Side-chain changes in a minibinder against a Streptomyces DUF6221 protein

The target was a DUF6221 family protein from Streptomyces hydrogenans, possibly just one domain of it: MTGSEPAVSGIQEIFDFVSAQLDEDAKLATAVPPGPWAAGTGHADIPASQNTEAALHNARHTPSRVLAEVAFKRSVLEVYRPKPHRLHPDAEIPRMLRLLAAPYAEQPGYQEDWKP

The starting design was a 70-residue minibinder: MSEFERLLEEALELVAAAPYMSDEEVEAQYRLLTERREQAAADGEEEYVPLYEAMIEHLEREQRERRAAQ

Predicted starting complex, target first:
């Protein structure tokens, strides 16, 4: 019974999961081009829905703010980077890794035993 | 819970709250964190200094975002 869980796999798995999710968040934020989405028509493109209430929503969740949040979360994540030769087989997943993973609970690859 | 883990939780809360803080709150947090970074460096607490620096940098980015929106 004891020692049946691969501790290296557990902490390494959640670390890799969070790292991949942060990479994806950054990729999506940078995929919104700053240039003209006009498609040759000027004002008829996608931004028409941003002239009122959507514009106020977008002001709080701009790509720049998303990237800032990702950068900070990467700094925290790096504190918890597993050292393969240092991992104890029985090591529990740190609470902070669980907290970093929690927003991605709906994503493929999230494991239910990671919940905080 | 260790003091370091408590600070990490506070840091994540700060990052999530930053877009909703007033300019005054952002400035107050910036000053507080700067003082704490200096104290941690003076105390030789190497693991705390990078975390305070990351939090300070995040608030600087928030301030830049607000100026760009003016």
């Amino acid at each position: 019974m004891t020692g049946s869980e691969p501790a290296v796999s557990g902490i390494q798995e959640i670390f890799d999961f969070v790292s991949a999710q942060l990479d994806e968040d950054a990729k999506l934020a940078t995929a919104v081009p700053p240039g003209p989405w006009a498609a040759g028509t000027g004002h008829a493109d996608i931004p028409a829905s941003q002239n009122t209430e959507a514009a106020l929503h977008n002001a709080r969740h701009t790509p720049s703010r998303v990237l800032a949040e990702v950068a900070f979360k990467r700094s925290v994540l790096e504190v918890y980077r597993p050292k393969p030769h240092r991992l104890h087989p029985d090591a529990e997943i740190p609470r902070m890794l669980r907290l970093l993973a929690a927003p991605y609970a709906e994503q493929p690859g999230y494991q239910e035993d990671w919940k905080p | 819970m260790s003091e370091f883990e408590r600070l990490l939780e506070e840091a994540l809360e700060l990052v999530a709250a930053a877009p909703y803080m007033s300019d005054e709150e952002v400035e107050a947090q910036y000053r507080l964190l700067t003082e704490r970074r200096e104290q941690a460096a003076a105390d030789g607490e190497e693991e705390y200094v990078p975390l305070y620096e990351a939090m300070i940098e995040h608030l600087e980015r928030e301030q830049r975002e607000r100026r760009a929106a003016q």

No binding was measured; every structure was predicted, and every outcome was inferred from those predictions.

The binder laid helices 1 and 3 against a mostly helical site. Its Ala11, Leu12, Val15, Leu51, Ala54 and Met55 gathered around target Phe72. To one side, binder Phe4, Leu8 and Glu9 met target Val76, Val79, Tyr80, Arg95, Met96 and Leu99. To the other, binder Pro19, Tyr20 and the end of helix 3 faced a more polar stretch from target Arg60 to Glu69. Each mutant was compared with the best design so far, called the template.

1. The M55I, E62D mutant was predicted to be a worse binder than the template. Met55 had rested on target Phe72, and Glu62 had formed a salt bridge with target Arg65. Aspartate keeps the charge with less reach, which may have mattered, but the mutant could not be docked reliably and neither change can be singled out.

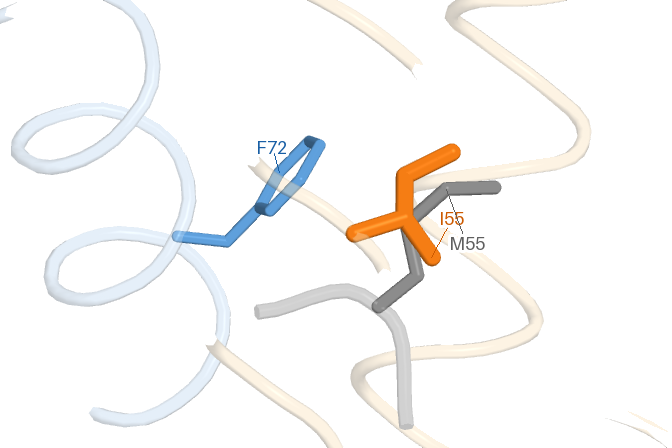
M55I beside target Phe72, with the old side chain gray, the new one orange and the target blue. Throughout, dashed lines are the polar contacts of just the one model drawn; a bond that most other predictions lack is treated as absent in the text.

2. The V15W, R61W mutant was judged worse in predicted binding. Val15 had touched target Glu69 and Phe72, while Arg61 lay on target Ala68. No dependable bound arrangement emerged, perhaps because at least one of the large, rigid indole rings did not fit.

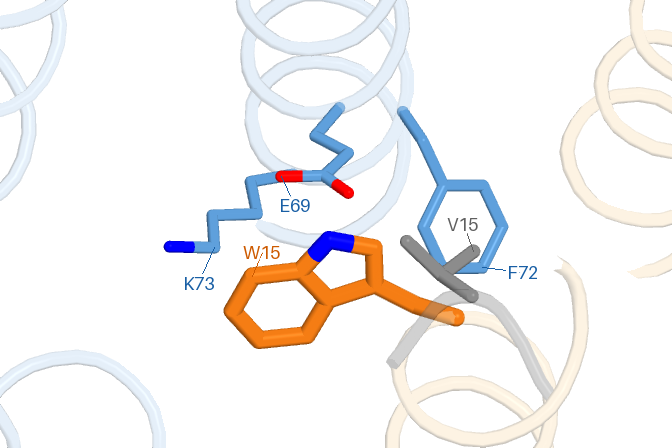
V15W with target Glu69, Phe72 and Lys73.

3. The expected effect of E65I on affinity was strongly beneficial. Glu65, late in helix 3, had hydrogen-bonded to target Thr62 and Ser64 and leaned on Arg65. Isoleucine gave up those bonds and packed against Ser64 and Arg65. Hydrogen bonds may not have repaid the cost of taking a carboxylate partly out of water, whereas isoleucine could cover the hydrocarbon stem of the arginine cheaply. This became the template.

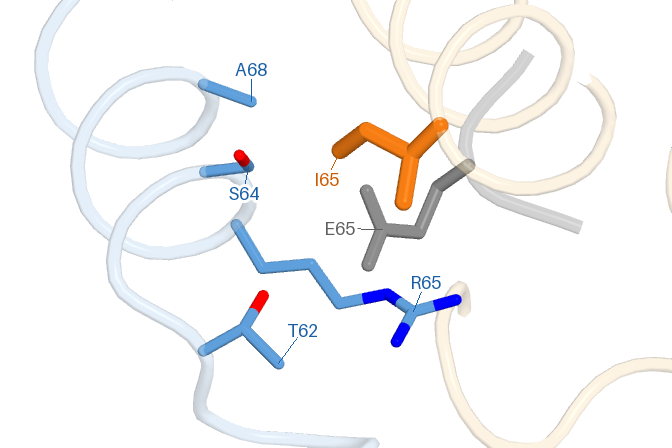
E65I with target Thr62, Ser64, Arg65 and Ala68.

4. Following A54T, predicted binding was sharply reduced. Both alanine and threonine touched target Phe72 from helix 3, while helix 1 shifted its contacts around target Tyr80, Arg95 and Met96. A branched side chain bearing a hydroxyl probably suited this close, nonpolar spot less well than a methyl group.

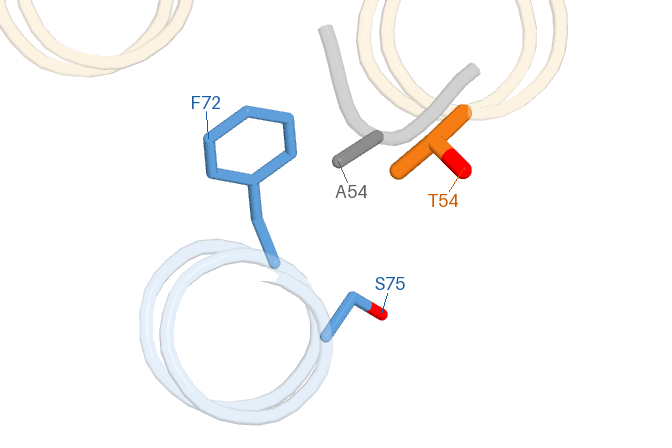
A54T with target Phe72 and Ser75.

5. The P19R mutant was modelled as a much worse binder. Pro19 had nestled against target Arg60 and Arg65. Arginine kept that packing and added hydrogen bonds to the target's Arg60 backbone and His61, plus a salt bridge to Glu69, though binder His58 lost its bond to the target Ala68 backbone. The additions may have been outweighed by losing proline's rigidity and putting a positive charge near target arginines.

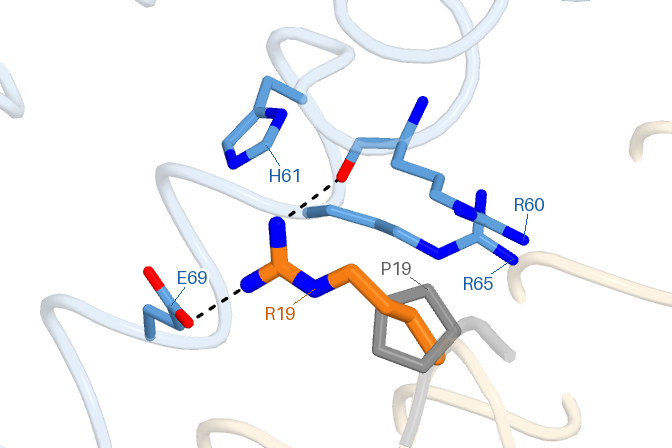
P19R with target Arg60, His61, Arg65 and Glu69.

6. For E5D with A11L, computed binding was judged better. Aspartate lay against target Arg95 as glutamate had, keeping an acid near that positive charge. Leu11 only grazed target Phe72, which Ala11 had packed against. Elsewhere, binder Pro50 and Leu51 reached target Val79 and Val76, and binder Tyr20 hydrogen-bonded to target His61. The binder may have seated itself better overall, but neither change was isolated. Both were carried forward.

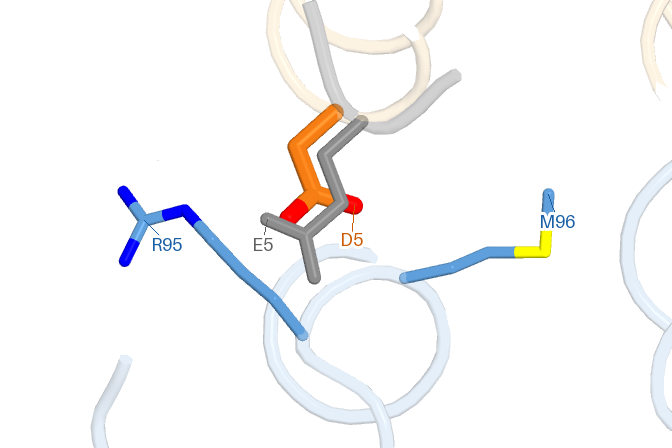
E5D with target Arg95 and Met96.

7. The expected effect of L11A with V15M was detrimental. Ala11 recovered its contact with target Phe72, and Met15 extended valine's footprint on target Glu69 and Phe72 to Lys73. Meanwhile, binder Met1 and Asp5 left target Arg95, and binder Pro50 left target Val79. Closer local contact evidently did not guarantee a better interface.

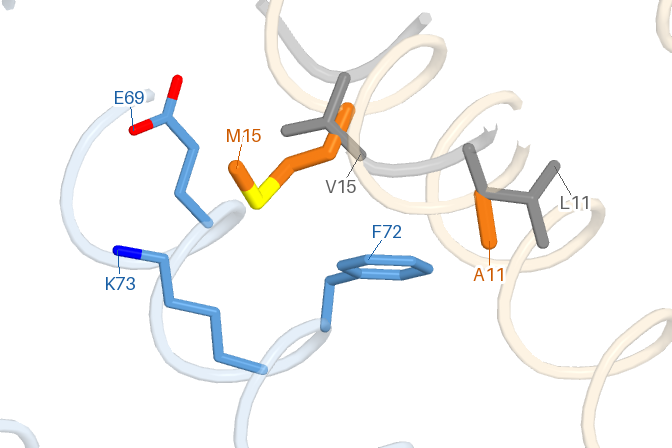
V15M, from the L11A, V15M mutant, with target Glu69, Phe72 and Lys73.

8. Following V15M alone, predicted binding was essentially unaltered, and the template stayed. Methionine again reached target Lys73, and the same contacts with target Arg95 and Val79 were lost, although binder Glu9 and Phe4 now packed on those residues. The flexible side chain seemed tolerated, which suggested that removing Leu11 had hurt the previous mutant.

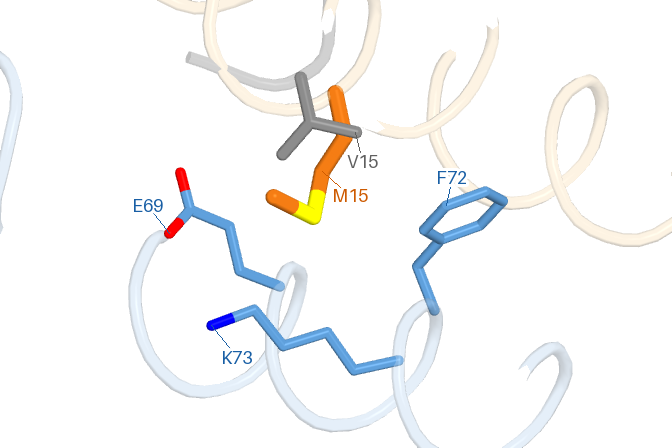
V15M with target Glu69, Phe72 and Lys73.

9. A54T, tried on the newer template, was predicted to be a far worse binder. Threonine still met target Phe72. Binder Asp5 gained a hydrogen bond to target Tyr80 but left Arg95, and binder Pro19 came away from target Arg60. A large loss in both backgrounds argued that the site itself was ill suited to threonine.

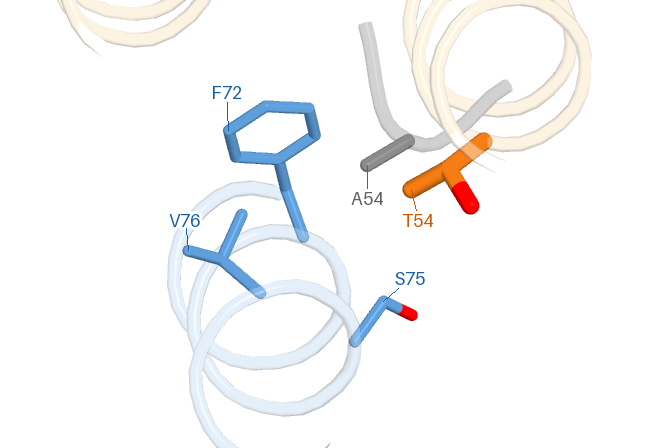
A54T with target Phe72, Ser75 and Val76.

10. For F4L with L11A, modelled binding was judged about equivalent, so neither was kept. Phe4 had covered target Tyr80 and Met96, whereas leucine touched only Met96. Ala11 returned to target Phe72. Neither the aromatic ring nor Leu11 appeared indispensable, although one change could have offset the other.

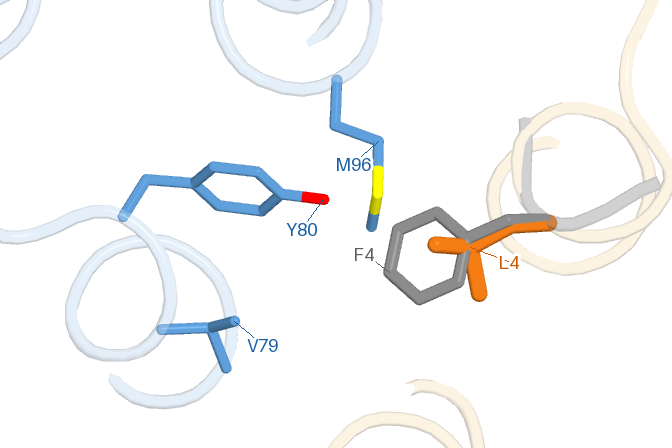
F4L with target Val79, Tyr80 and Met96.

11. The expected effect of H58F with E62Y was strongly detrimental. His58 had hydrogen-bonded to the backbone of target Ala68 while packing on Ala68, Glu69 and Phe72, and Glu62 had paired with target Arg65. The mutant found no convincing placement. Phenylalanine cannot make that hydrogen bond, nor tyrosine that salt bridge, so either loss could have been responsible.

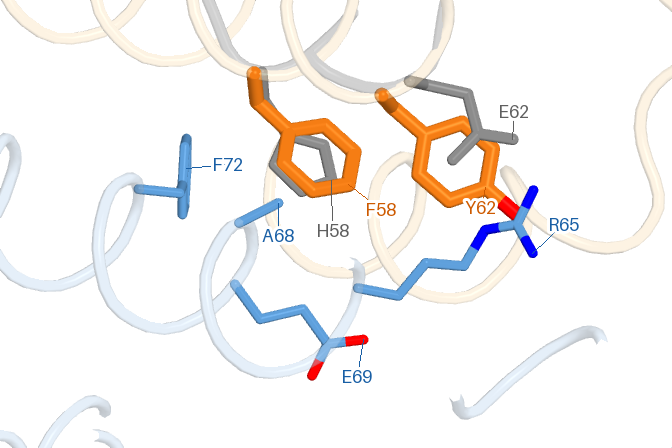
H58F and E62Y, laid onto the template's pose, with target Arg65, Ala68, Glu69 and Phe72.

12. Following E57D and I65E, predicted binding was reduced. Glu57 had only brushed target Ser75, and aspartate made no lasting contact. Glu65 restored the hydrogen bonds to target Thr62 and Ser64 in place of isoleucine's packing on Ser64. Since E65I alone had helped so much, its reversal was the likelier cause.

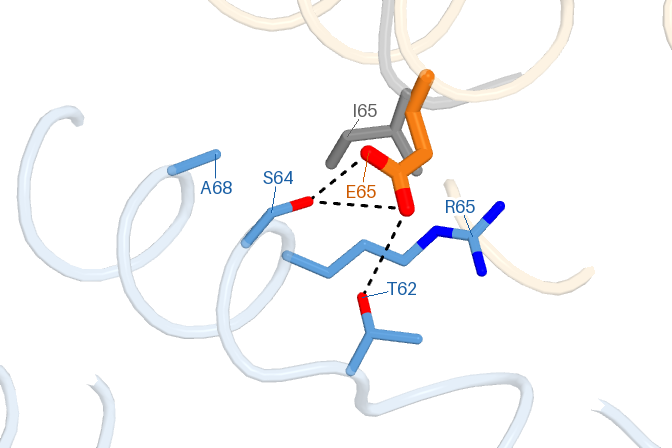
I65E with target Thr62, Ser64, Arg65 and Ala68.

13. The A54I, R66P mutant was computed to be a much worse binder, with no reliable docked structure. Isoleucine added bulk where Ala54 had met target Phe72. Proline removed a positive charge near target Arg65, seemingly a relief, but it also lacks the backbone NH that a helix needs. Crowding, a disturbed helix 3, or both could account for the result.

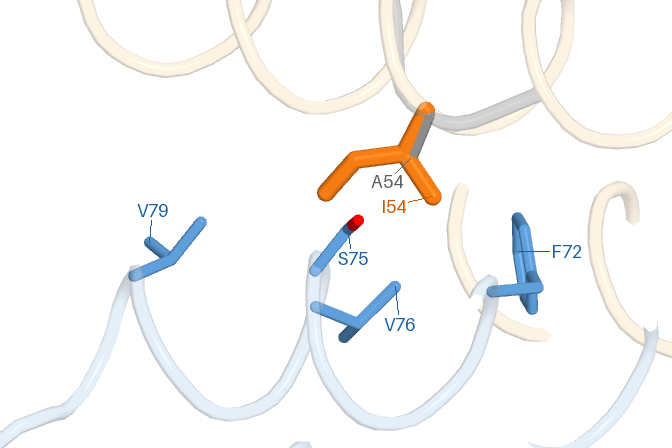
A54I, laid onto the template's pose, with target Phe72, Ser75, Val76 and Val79.

14. For L8I with M55I, predicted binding was judged about equivalent, and the template was retained. Ile8 kept leucine's contacts with target Val76 and Met96 but traded Leu99 for Tyr80. Ile55 rested on target Phe72 as methionine had. That tolerance cast suspicion on E62D in the first mutant, although the background differed.

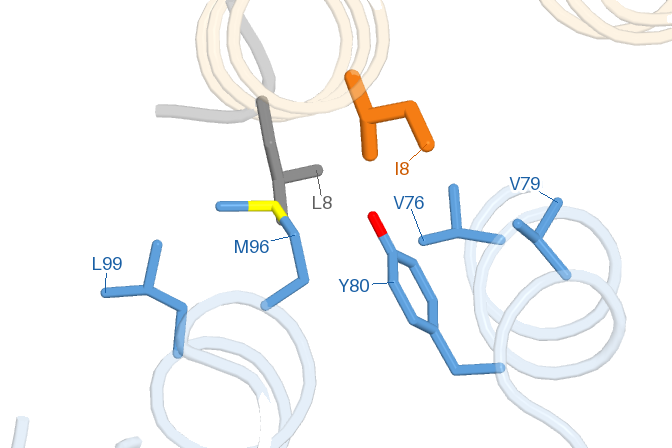
L8I with target Val76, Val79, Tyr80, Met96 and Leu99.

15. The expected effect of E53Q with A54I was detrimental. Neither Glu53 nor Gln53 had a persistent target contact. Ile54 touched target Ser75 as well as Phe72, while binder Val15 and Pro50 lost target Glu69 and Val79. The larger side chain may have wedged the surfaces apart. Size alone would not explain why the threonine mutants lost more, so polarity may have counted too.

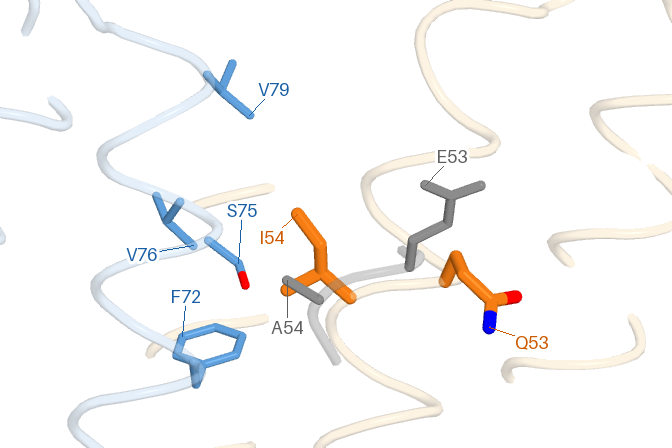
A54I, from the E53Q, A54I mutant, with target Phe72, Ser75, Val76 and Val79.

16. Following F4L and V15M, predicted binding was enhanced. Leu4 only skimmed target Tyr80, where phenylalanine had packed on Tyr80 and Met96, and Met15 added target Lys73 to Glu69 and Phe72. V15M alone had been neutral, so the gain appeared to need F4L, by itself or in combination. The contacts offered no clear reason. This became the template.

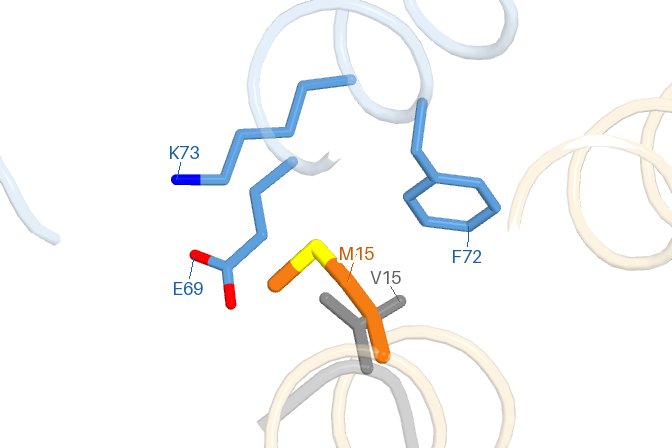
V15M, from the F4L, V15M mutant, with target Glu69, Phe72 and Lys73.

17. The L8G mutant was predicted to be a better binder. Leu8 had packed on target Val76, Met96 and Leu99, whereas glycine scarcely reached Met96. However, binder Leu4 settled on target Tyr80, Asp5 hydrogen-bonded to that tyrosine, and binder Leu51 reached target Val79. Removing the side chain may have let its neighbors approach more closely, despite glycine's usual cost to helix stability. The change was kept.

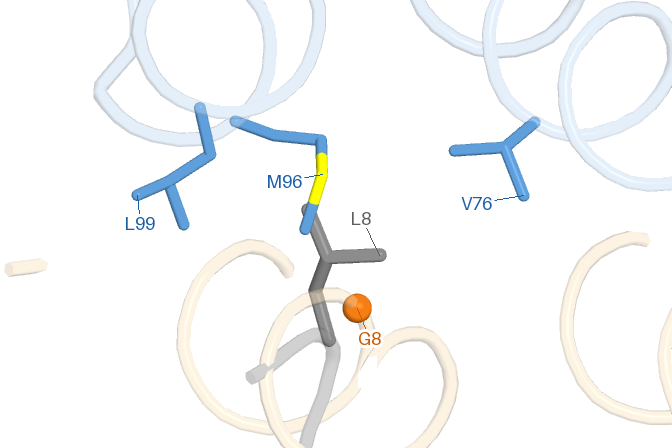
L8G with target Val76, Met96 and Leu99.

18. For Y20Q, computed binding was judged about equivalent, and tyrosine stayed. Tyr20 had lain against target Arg60, which glutamine touched only lightly. The ring apparently contributed little at this edge of the site.

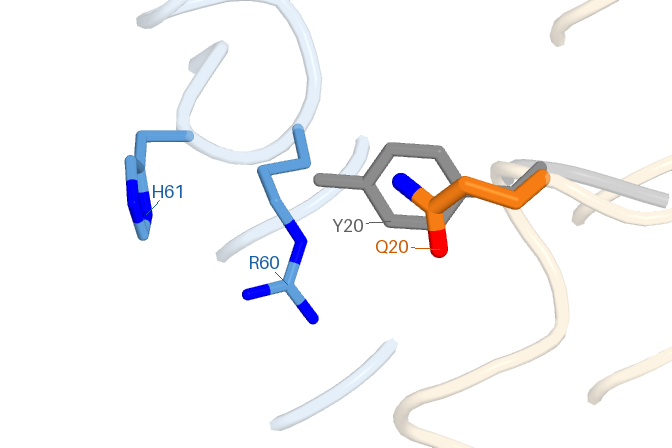
Y20Q with target Arg60 and His61.

The best design overall was mutant 17, carrying F4L, E5D, L8G, A11L, V15M and E65I. Its interface was modelled with confidence, and its predicted binding was far better than that of the start.

Final sequence: MSELDRLGEELLELMAAAPYMSDEEVEAQYRLLTERREQAAADGEEEYVPLYEAMIEHLEREQRIRRAAQ

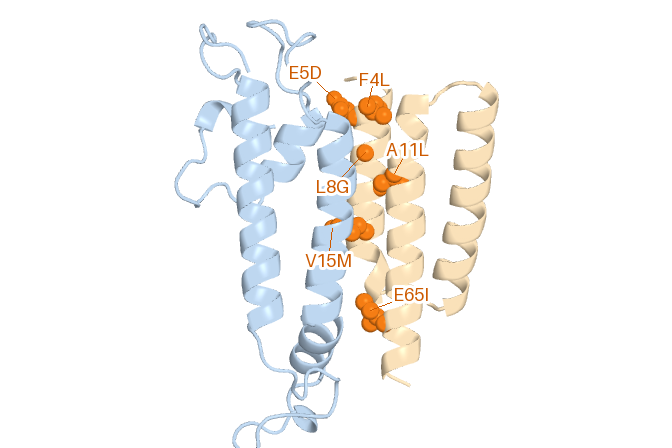
The final complex, with the target pale blue, the binder pale orange and side chains that differ from the start as orange spheres.

The predictions favored a close, nonpolar fit around target Phe72, with alanine at binder position 54 and aliphatic side chains at 15 and 55. The clearest single gain was isoleucine at binder 65, against target Ser64 and Arg65. Nearby, the best designs kept binder Pro19 on target Arg60 and Arg65, His58 bonded to the target Ala68 backbone, and Glu62 paired with target Arg65, though the last two were never changed alone.

Toward target Tyr80, Arg95 and Met96, the predictions favored less bulk, with leucine at binder 4 and glycine at 8 in this background. Acidic binder residues 5 and 9 met target Arg95, while binder Leu12 and Leu51 covered the adjoining hydrophobic surface. The things to avoid were threonine and probably isoleucine at binder 54, arginine at 19 and glutamate at 65. The paired aromatics at 15 and 61 or at 58 and 62, and the mutant with proline at 66, also fared poorly, with the blame unresolved.